A glutamate with arginines close by on its helix is the most distinctive residue of this site on a bacterial EfeM/EfeO family lipoprotein. The binder is an 87-residue helical miniprotein. All structures and binding effects described here come from calculation, not from experiment.

Target: MKKLTTLLLASTLLIAACGNDDSKKDDSKTSKKDDGVKAELKQATKAYDKYTDEQLNEFLKGTEKFVKAIENNDMAQAKALYPKVRMYYERSEPVAEAFGDLDPKIDARLADMKEEKKEKEWSGYHKIEKALYEDKKIDDVTKKDAQQLLKDAKELHAKLIH

Starting binder: SRRMAERVLREVRDKFFRYFPLTPEQRRRFEEFFDILMKIVSGRAPDNILEQLAALLDKMSDQDALDAFPAIQKFKARVAREKRRRQ

In silico complex, binder last:
Amino acid sequence: MKKLTTLLLASTLLIAACGNDDSKKDDSKTSKKDDGVKAELKQATKAYDKYTDEQLNEFLKGTEKFVKAIENNDMAQAKALYPKVRMYYERSEPVAEAFGDLDPKIDARLADMKEEKKEKEWSGYHKIEKALYEDKKIDDVTKKDAQQLLKDAKELHAKLIH
Amino acid sequence: SRRMAERVLREVRDKFFRYFPLTPEQRRRFEEFFDILMKIVSGRAPDNILEQLAALLDKMSDQDALDAFPAIQKFKARVAREKRRRQ
Repeated sequence: MKKLTTLLLASTLLIAACGNDDSKKDDSKTSKKDDGVKAELKQATKAYDKYTDEQLNEFLKGTEKFVKAIENNDMAQAKALYPKVRMYYERSEPVAEAFGDLDPKIDARLADMKEEKKEKEWSGYHKIEKALYEDKKIDDVTKKDAQQLLKDAKELHAKLIH
Repeated sequence: SRRMAERVLREVRDKFFRYFPLTPEQRRRFEEFFDILMKIVSGRAPDNILEQLAALLDKMSDQDALDAFPAIQKFKARVAREKRRRQ
């Protein structure tokens, strides 16, 4: 596992460094070495897909618990859950960004929305974070924001899980 | 451009350190990881930069190494998006 993860990361960085140049890899001596590396890369890719699915599942479960805490006016529990739910999202965000419209709905900061001139459409975790940490209260707006977040997290999960 | 890629990488790094609970030892290793990436992006990487990266990854747990991978993918996606926006 460690060697496969290391090879995946090294291969990804090599591809990223060379990715737009695509290649003058015409060295026949690399074909036997490439077969071994290719098999390890395929196994590492499967491990990454499994990792991503697990993180998406944990993100949805964590979001359900987070929203329940907000519905129950439990600010302490919502704050306690928040860092780990963010971690699960950060781990799965590359896949989430592939769909374009859900990542901004879940993760946009206020500044991002202002830059795009869409401040009135702001939603997601950072808006609720502001309510918890800056406004320091849970009100009906926060609960509506939480309901929208759960809907978006369920939609994301349904689109991305196998 | 190089300046844009450096800015994107700093933003990715800052989000990573904000949201991942790290021991002091994990933080030092991820700081080294992002420093290596910054050298590559800045065009300041020594010839042995991939050896340095491989040595660093051997020090990390499999979970920590897997956690580095989303950061790389976010950087790539953000750079690609910025290039499209500027064209």

That glutamate is the target's E90, flanked by R86 and R91. Each step edits the binder and is compared with the incumbent, the best design so far.

## Step 1: K74M

What does K74M do in binder helix 4?

Prediction: It is expected to hurt. The lysine forms salt bridges with target E90 and E93 and hydrogen-bonds to E90's backbone. Methionine keeps the length without the charge, which probably explains why no reliable binding arrangement emerges. K74 stays.

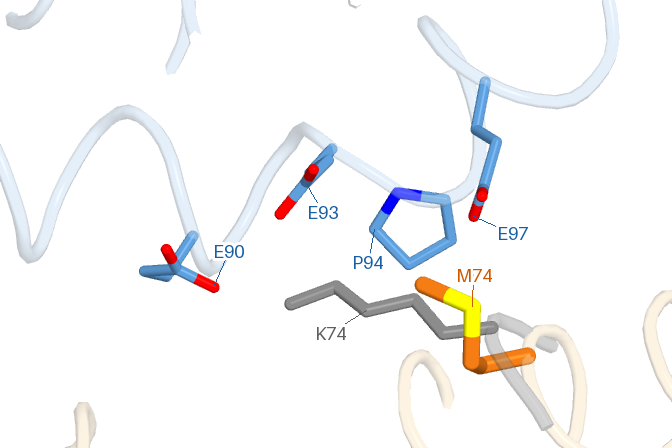
K74M near target E90, E93, P94 and E97, with the old side chain gray, the new one orange and target residues blue. Each close-up shows one of several predicted models, with close polar atoms joined by dashes; only those that persist from model to model count as bonds in the text.

## Step 2: Y19E and A65N

How do Y19E in helix 1 and A65N in helix 4 fare?

Prediction: The pair is strongly disfavored by the calculation. Binder Y19 lies against target R86 and E90, while A65 has no consistent partner. The variant cannot be placed with confidence, and neither edit can be blamed alone. Both are dropped.

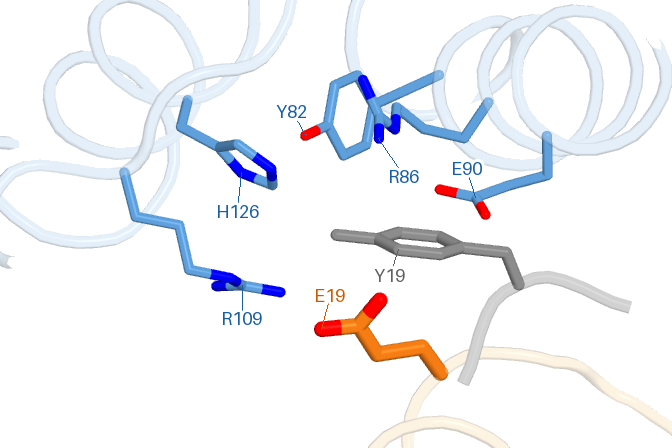
Y19E, overlaid on the earlier pose, near target R86, E90 and R109.

## Step 3: P70S

What follows from P70S in helix 4?

Prediction: This edit is expected to enhance affinity. Proline rests against target R91 and P94, whereas serine meets Y51 and hydrogen-bonds to R91's backbone. That bond, and perhaps a more regular helix, may outweigh binder K74's lost hydrogen bond to target E90. P70S joins the incumbent.

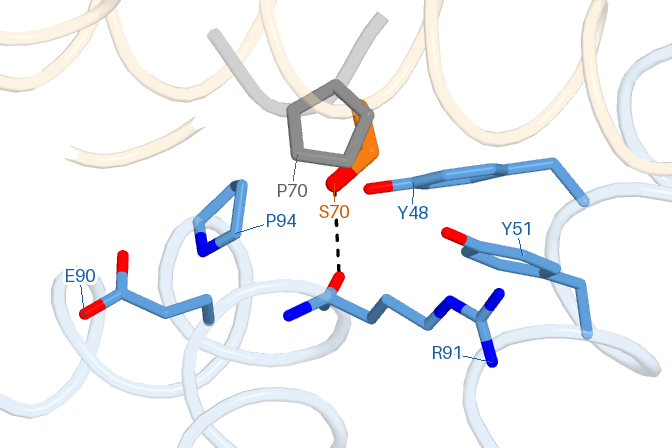
P70S among target Y51, R91 and P94.

## Step 4: A77T

Does A77T in helix 4 make a difference?

Prediction: It is predicted to be tolerated, without gain. Alanine and threonine both touch target E97, so the added bulk and hydroxyl seem to offer little. The incumbent keeps A77.

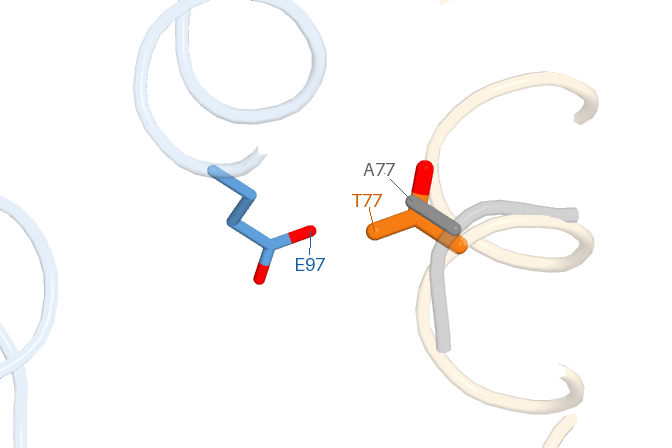
A77T beside target E97.

## Step 5: A65V and F69L

What about A65V with F69L, both in helix 4?

Prediction: The pair comes out level. Valine touches target L4 as alanine does. Leucine keeps phenylalanine's contacts with target L7, L8 and Y48 but loses S11. This greasy surface appears to accept either set of side chains, and the incumbent stands.

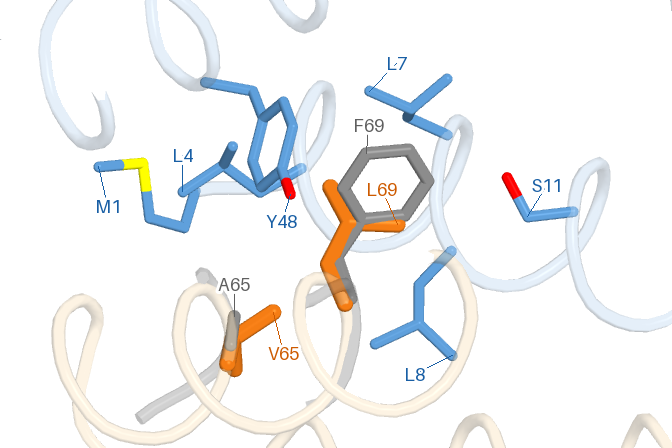
A65V and F69L near target L4, L7, L8, S11 and Y48.

## Step 6: F20V and L37M

How does the binder take F20V, in the loop after helix 1, with L37M in helix 2?

Prediction: Little change is expected. Valine only grazes target M87, E90 and R91, which phenylalanine covers, while methionine adds target T12 to leucine's contact with I15. Loss and gain may cancel. Neither edit is kept.

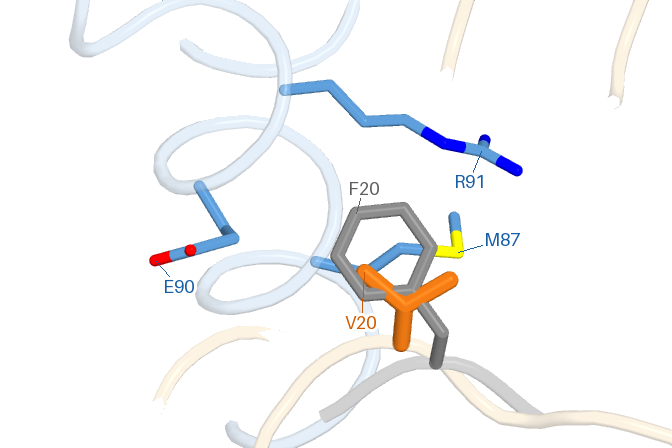
F20V facing target M87, E90 and R91.

## Step 7: I72V and F75Y

What happens with I72V and F75Y in helix 4?

Prediction: The calculation is about indifferent. Valine retains target S11 but gives up I15, and tyrosine retains target I15 but gives up C18. These conservative swaps thin the contacts at no evident cost, and the incumbent is unchanged.

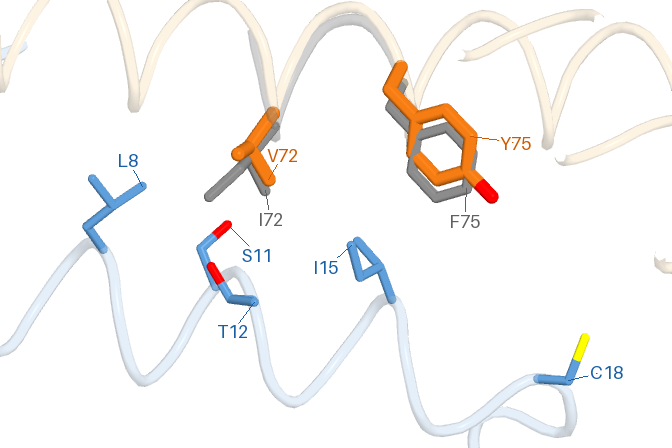
I72V and F75Y along target S11, I15 and C18.

## Step 8: Q63M and F69L

What does Q63M do alongside F69L in helix 4?

Prediction: The combination is predicted to be advantageous. Glutamine only brushes target Y51 and R91, while methionine settles against Y51, a natural partner for its nonpolar chain. Leucine again keeps target L7, L8 and Y48. Step 5 hints that methionine matters more, though it is never tested alone. Both edits carry forward.

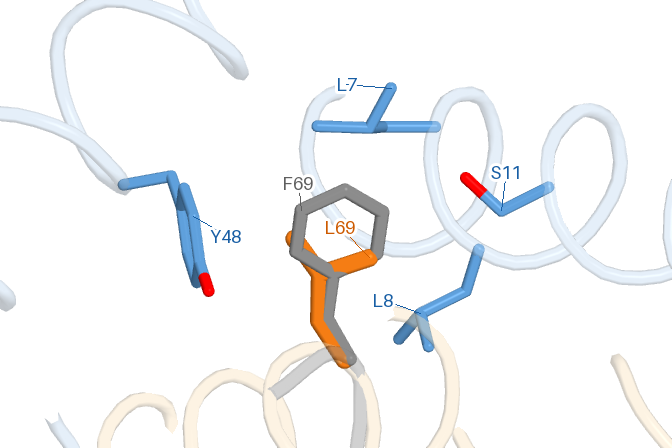
F69L near target L7, L8, S11 and Y48.

## Step 9: F20P and I72K

How do the loop edit F20P and the helix 4 edit I72K fare?

Prediction: They come out far behind, with no dependable pose. Proline removes the ring lying over target M87, E90 and R91 and constrains the backbone. Lysine replaces a contact with target S11 and brings charge near a largely nonpolar helix. Either could be responsible, and both are discarded.

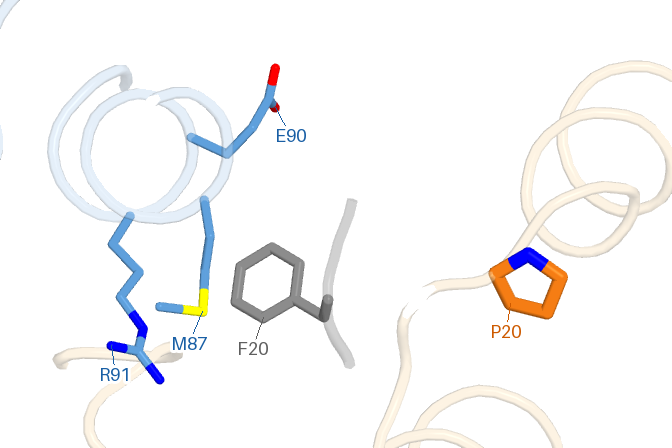
F20P, overlaid on the earlier pose, near target M87, E90 and R91.

## Step 10: S61Y and K83R

What comes of S61Y, in the loop before helix 4, with K83R in that helix?

Prediction: The pair is expected to hurt badly, and its placement is uncertain. Binder S61 and K83 hardly reach target M1 and C18, respectively, so the contacts do not explain this result. The incumbent stays.

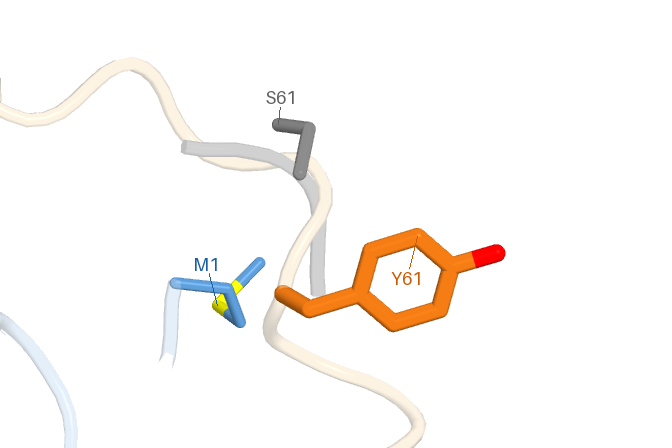
S61Y, overlaid on the earlier pose, beside target M1.

## Step 11: K15H and Y19R

What is the effect of K15H with Y19R in helix 1?

Prediction: These edits are expected to reduce affinity. Histidine loses lysine's salt bridges to target E90 and D107. Arginine still lies against target R86 and E90 but puts positive charge near R86 and R109. The binder shifts, plausibly from lost attraction and added repulsion together. Neither edit is retained.

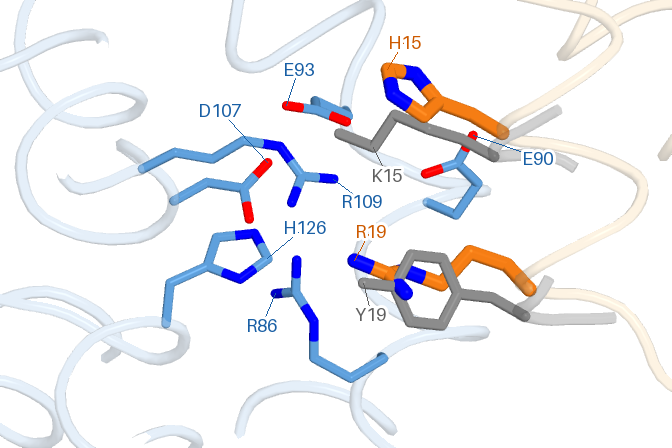
K15H and Y19R near target R86, E90, D107 and R109.

## Step 12: D58E and A65E

How about D58E in helix 3 with A65E in helix 4?

Prediction: The pair is predicted to be very damaging, leaving no trustworthy pose. Binder D58 only skims target M1 and T5, while A65 touches target L4. A charge against that leucine is a plausible cause, but it is not isolated. Both edits are set aside.

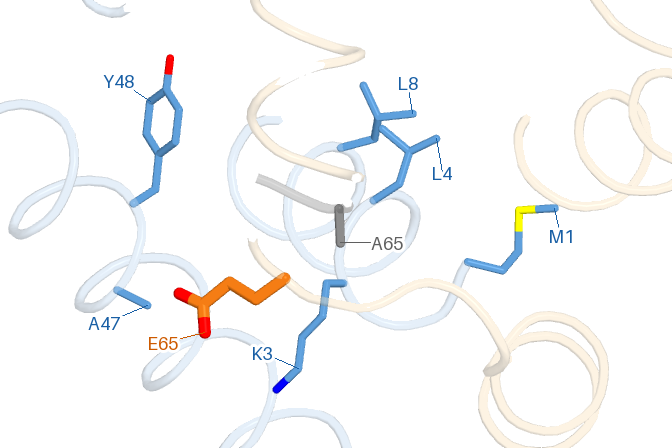
A65E near target M1, K3, L4 and L8.

## Step 13: L57G and L69Y

What do L57G in helix 3 and L69Y in helix 4 bring?

Prediction: Together they come out ahead. Glycine trades leucine's contacts with target T5 and L8 for a backbone hydrogen bond to T5. Binder D58 gains hydrogen bonds to target K2 and T5, suggesting a closer approach. Tyrosine keeps target L7 and Y48 and exchanges L8 for S11. The pair shares the credit and enters the incumbent.

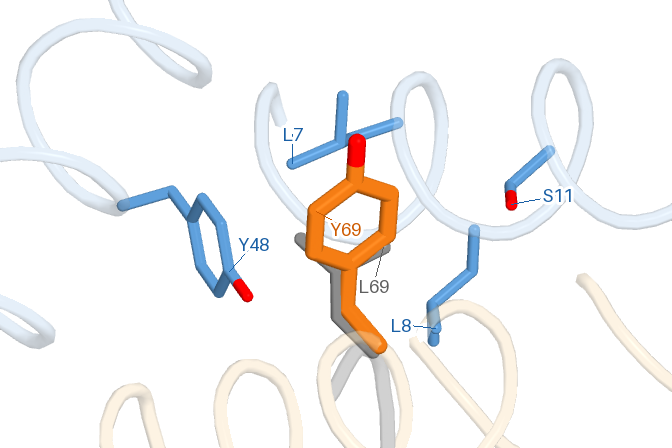
L69Y among target L7, L8, S11 and Y48.

## Step 14: Y19F and K74R

How do Y19F in helix 1 and K74R in helix 4 fare?

Prediction: They are favored by the calculation. Without its hydroxyl, the ring leaves target E90 and lies against Y82, P83, R86 and M87, a less polar setting. Arginine keeps the salt bridge to target E90, loses the one to E93, hydrogen-bonds to E90's backbone and rests along E90, E93 and P94. Either edit may contribute, and both are kept.

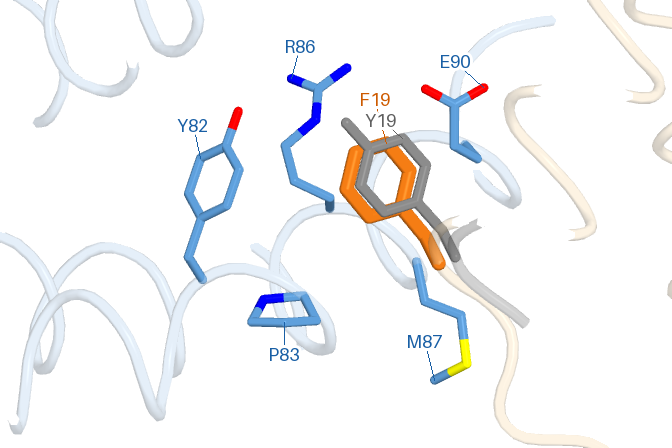
Y19F near target Y82, P83, R86, M87 and E90.

## Step 15: F19E

What does F19E do in helix 1?

Prediction: It is disfavored. Glutamate forms salt bridges with target R86 and R109 but abandons Y82, P83 and M87, and binder R18 loses its bridge to target E129. The ring's packing seems worth more than the new charge pairs. F19 remains.

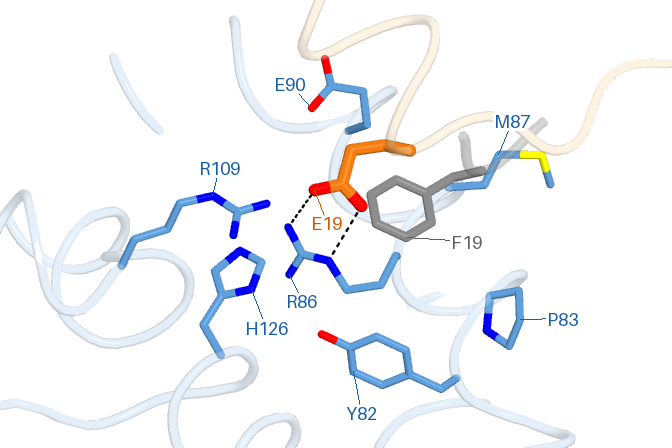
F19E among target Y82, P83, R86, M87 and R109.

## Step 16: A65L

How does A65L in helix 4 compare?

Prediction: It is expected neither to help nor to hurt. Leucine touches target L4, as alanine does. Other binder residues gain contact with target L8, while G57 and D58 lose backbone hydrogen bonds to target T5 and K2, perhaps an even trade. A65 stays.

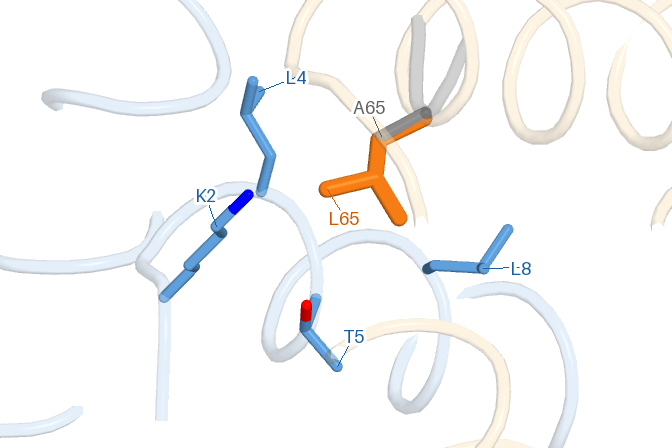
A65L near target K2, L4, T5 and L8.

## Step 17: A5K and F75L

What results from A5K in helix 1 with F75L in helix 4?

Prediction: The pair falls far behind in the prediction and finds no convincing pose. Binder A5 scarcely meets target G19, while F75 covers target I15 and C18. Losing the ring, which step 7 preserves, may matter, but so may the new charge. Both edits are dropped.

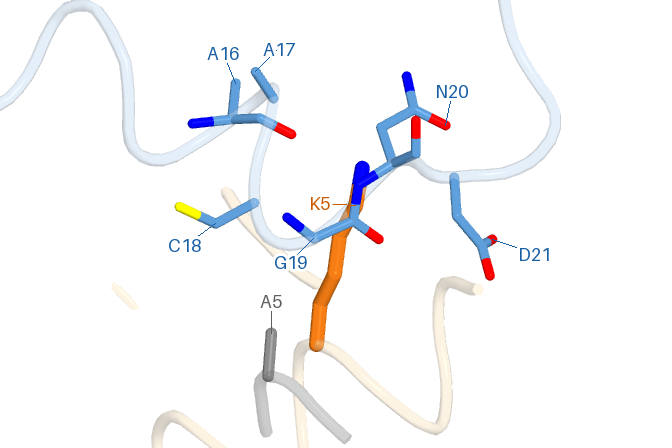
A5K, overlaid on the earlier pose, near target A16, C18 and G19.

## Step 18: A77S

What does A77S change in helix 4?

Prediction: It is predicted to be tolerated, with no clear benefit. Serine replaces alanine's simple contact with a hydrogen bond to target E97, which may do little more than replace a bond to water. The incumbent keeps alanine.

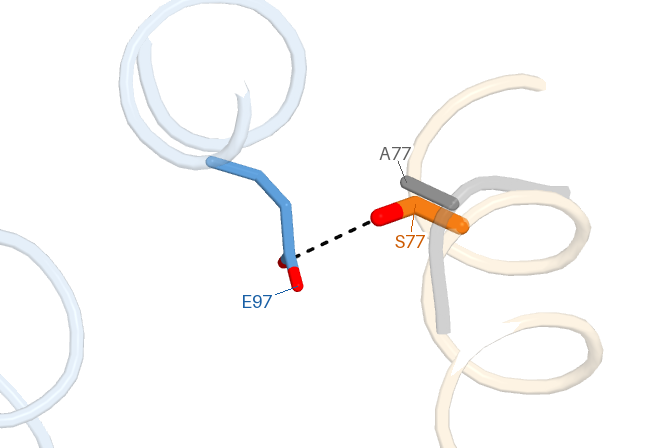
A77S beside target E97.

## The resulting design

The best design is the incumbent from step 14, carrying Y19F, L57G, Q63M, F69Y, P70S and K74R relative to the start. It comes out far ahead of the starting binder in the prediction, with a confidently modelled interface.

Final binder: SRRMAERVLREVRDKFFRFFPLTPEQRRRFEEFFDILMKIVSGRAPDNILEQLAALGDKMSDMDALDAYSAIQRFKARVAREKRRRQ

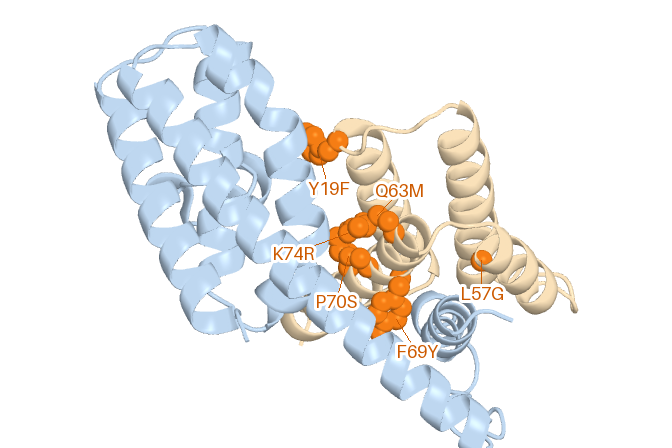
The whole final complex, target pale blue and binder pale orange, with side chains that differ from the start as orange spheres.

## What this target wants

Around target E90, the predictions favor positive side chains: lysine or arginine at binder position 74, and lysine at 15, which also reaches target D107. They favor an aromatic ring at binder 19, with phenylalanine lying against target Y82, P83, R86 and M87. Near target Y51, they favor serine at binder 70 and, less certainly, methionine at 63.

Along the target's nonpolar first helix, the favored design has hydrophobic or aromatic residues at binder 65, 69, 72 and 75, with G57 and D58 hydrogen-bonding to the start of the target chain. Binder 77 accepts alanine, serine or threonine about equally.

The predictions argue against replacing the charge at binder 74 with methionine, or putting a charge at 19. Polar residues at 65, proline at 20, lysine at 72 and leucine at 75 also call for caution, although each appears only in a disfavored pair.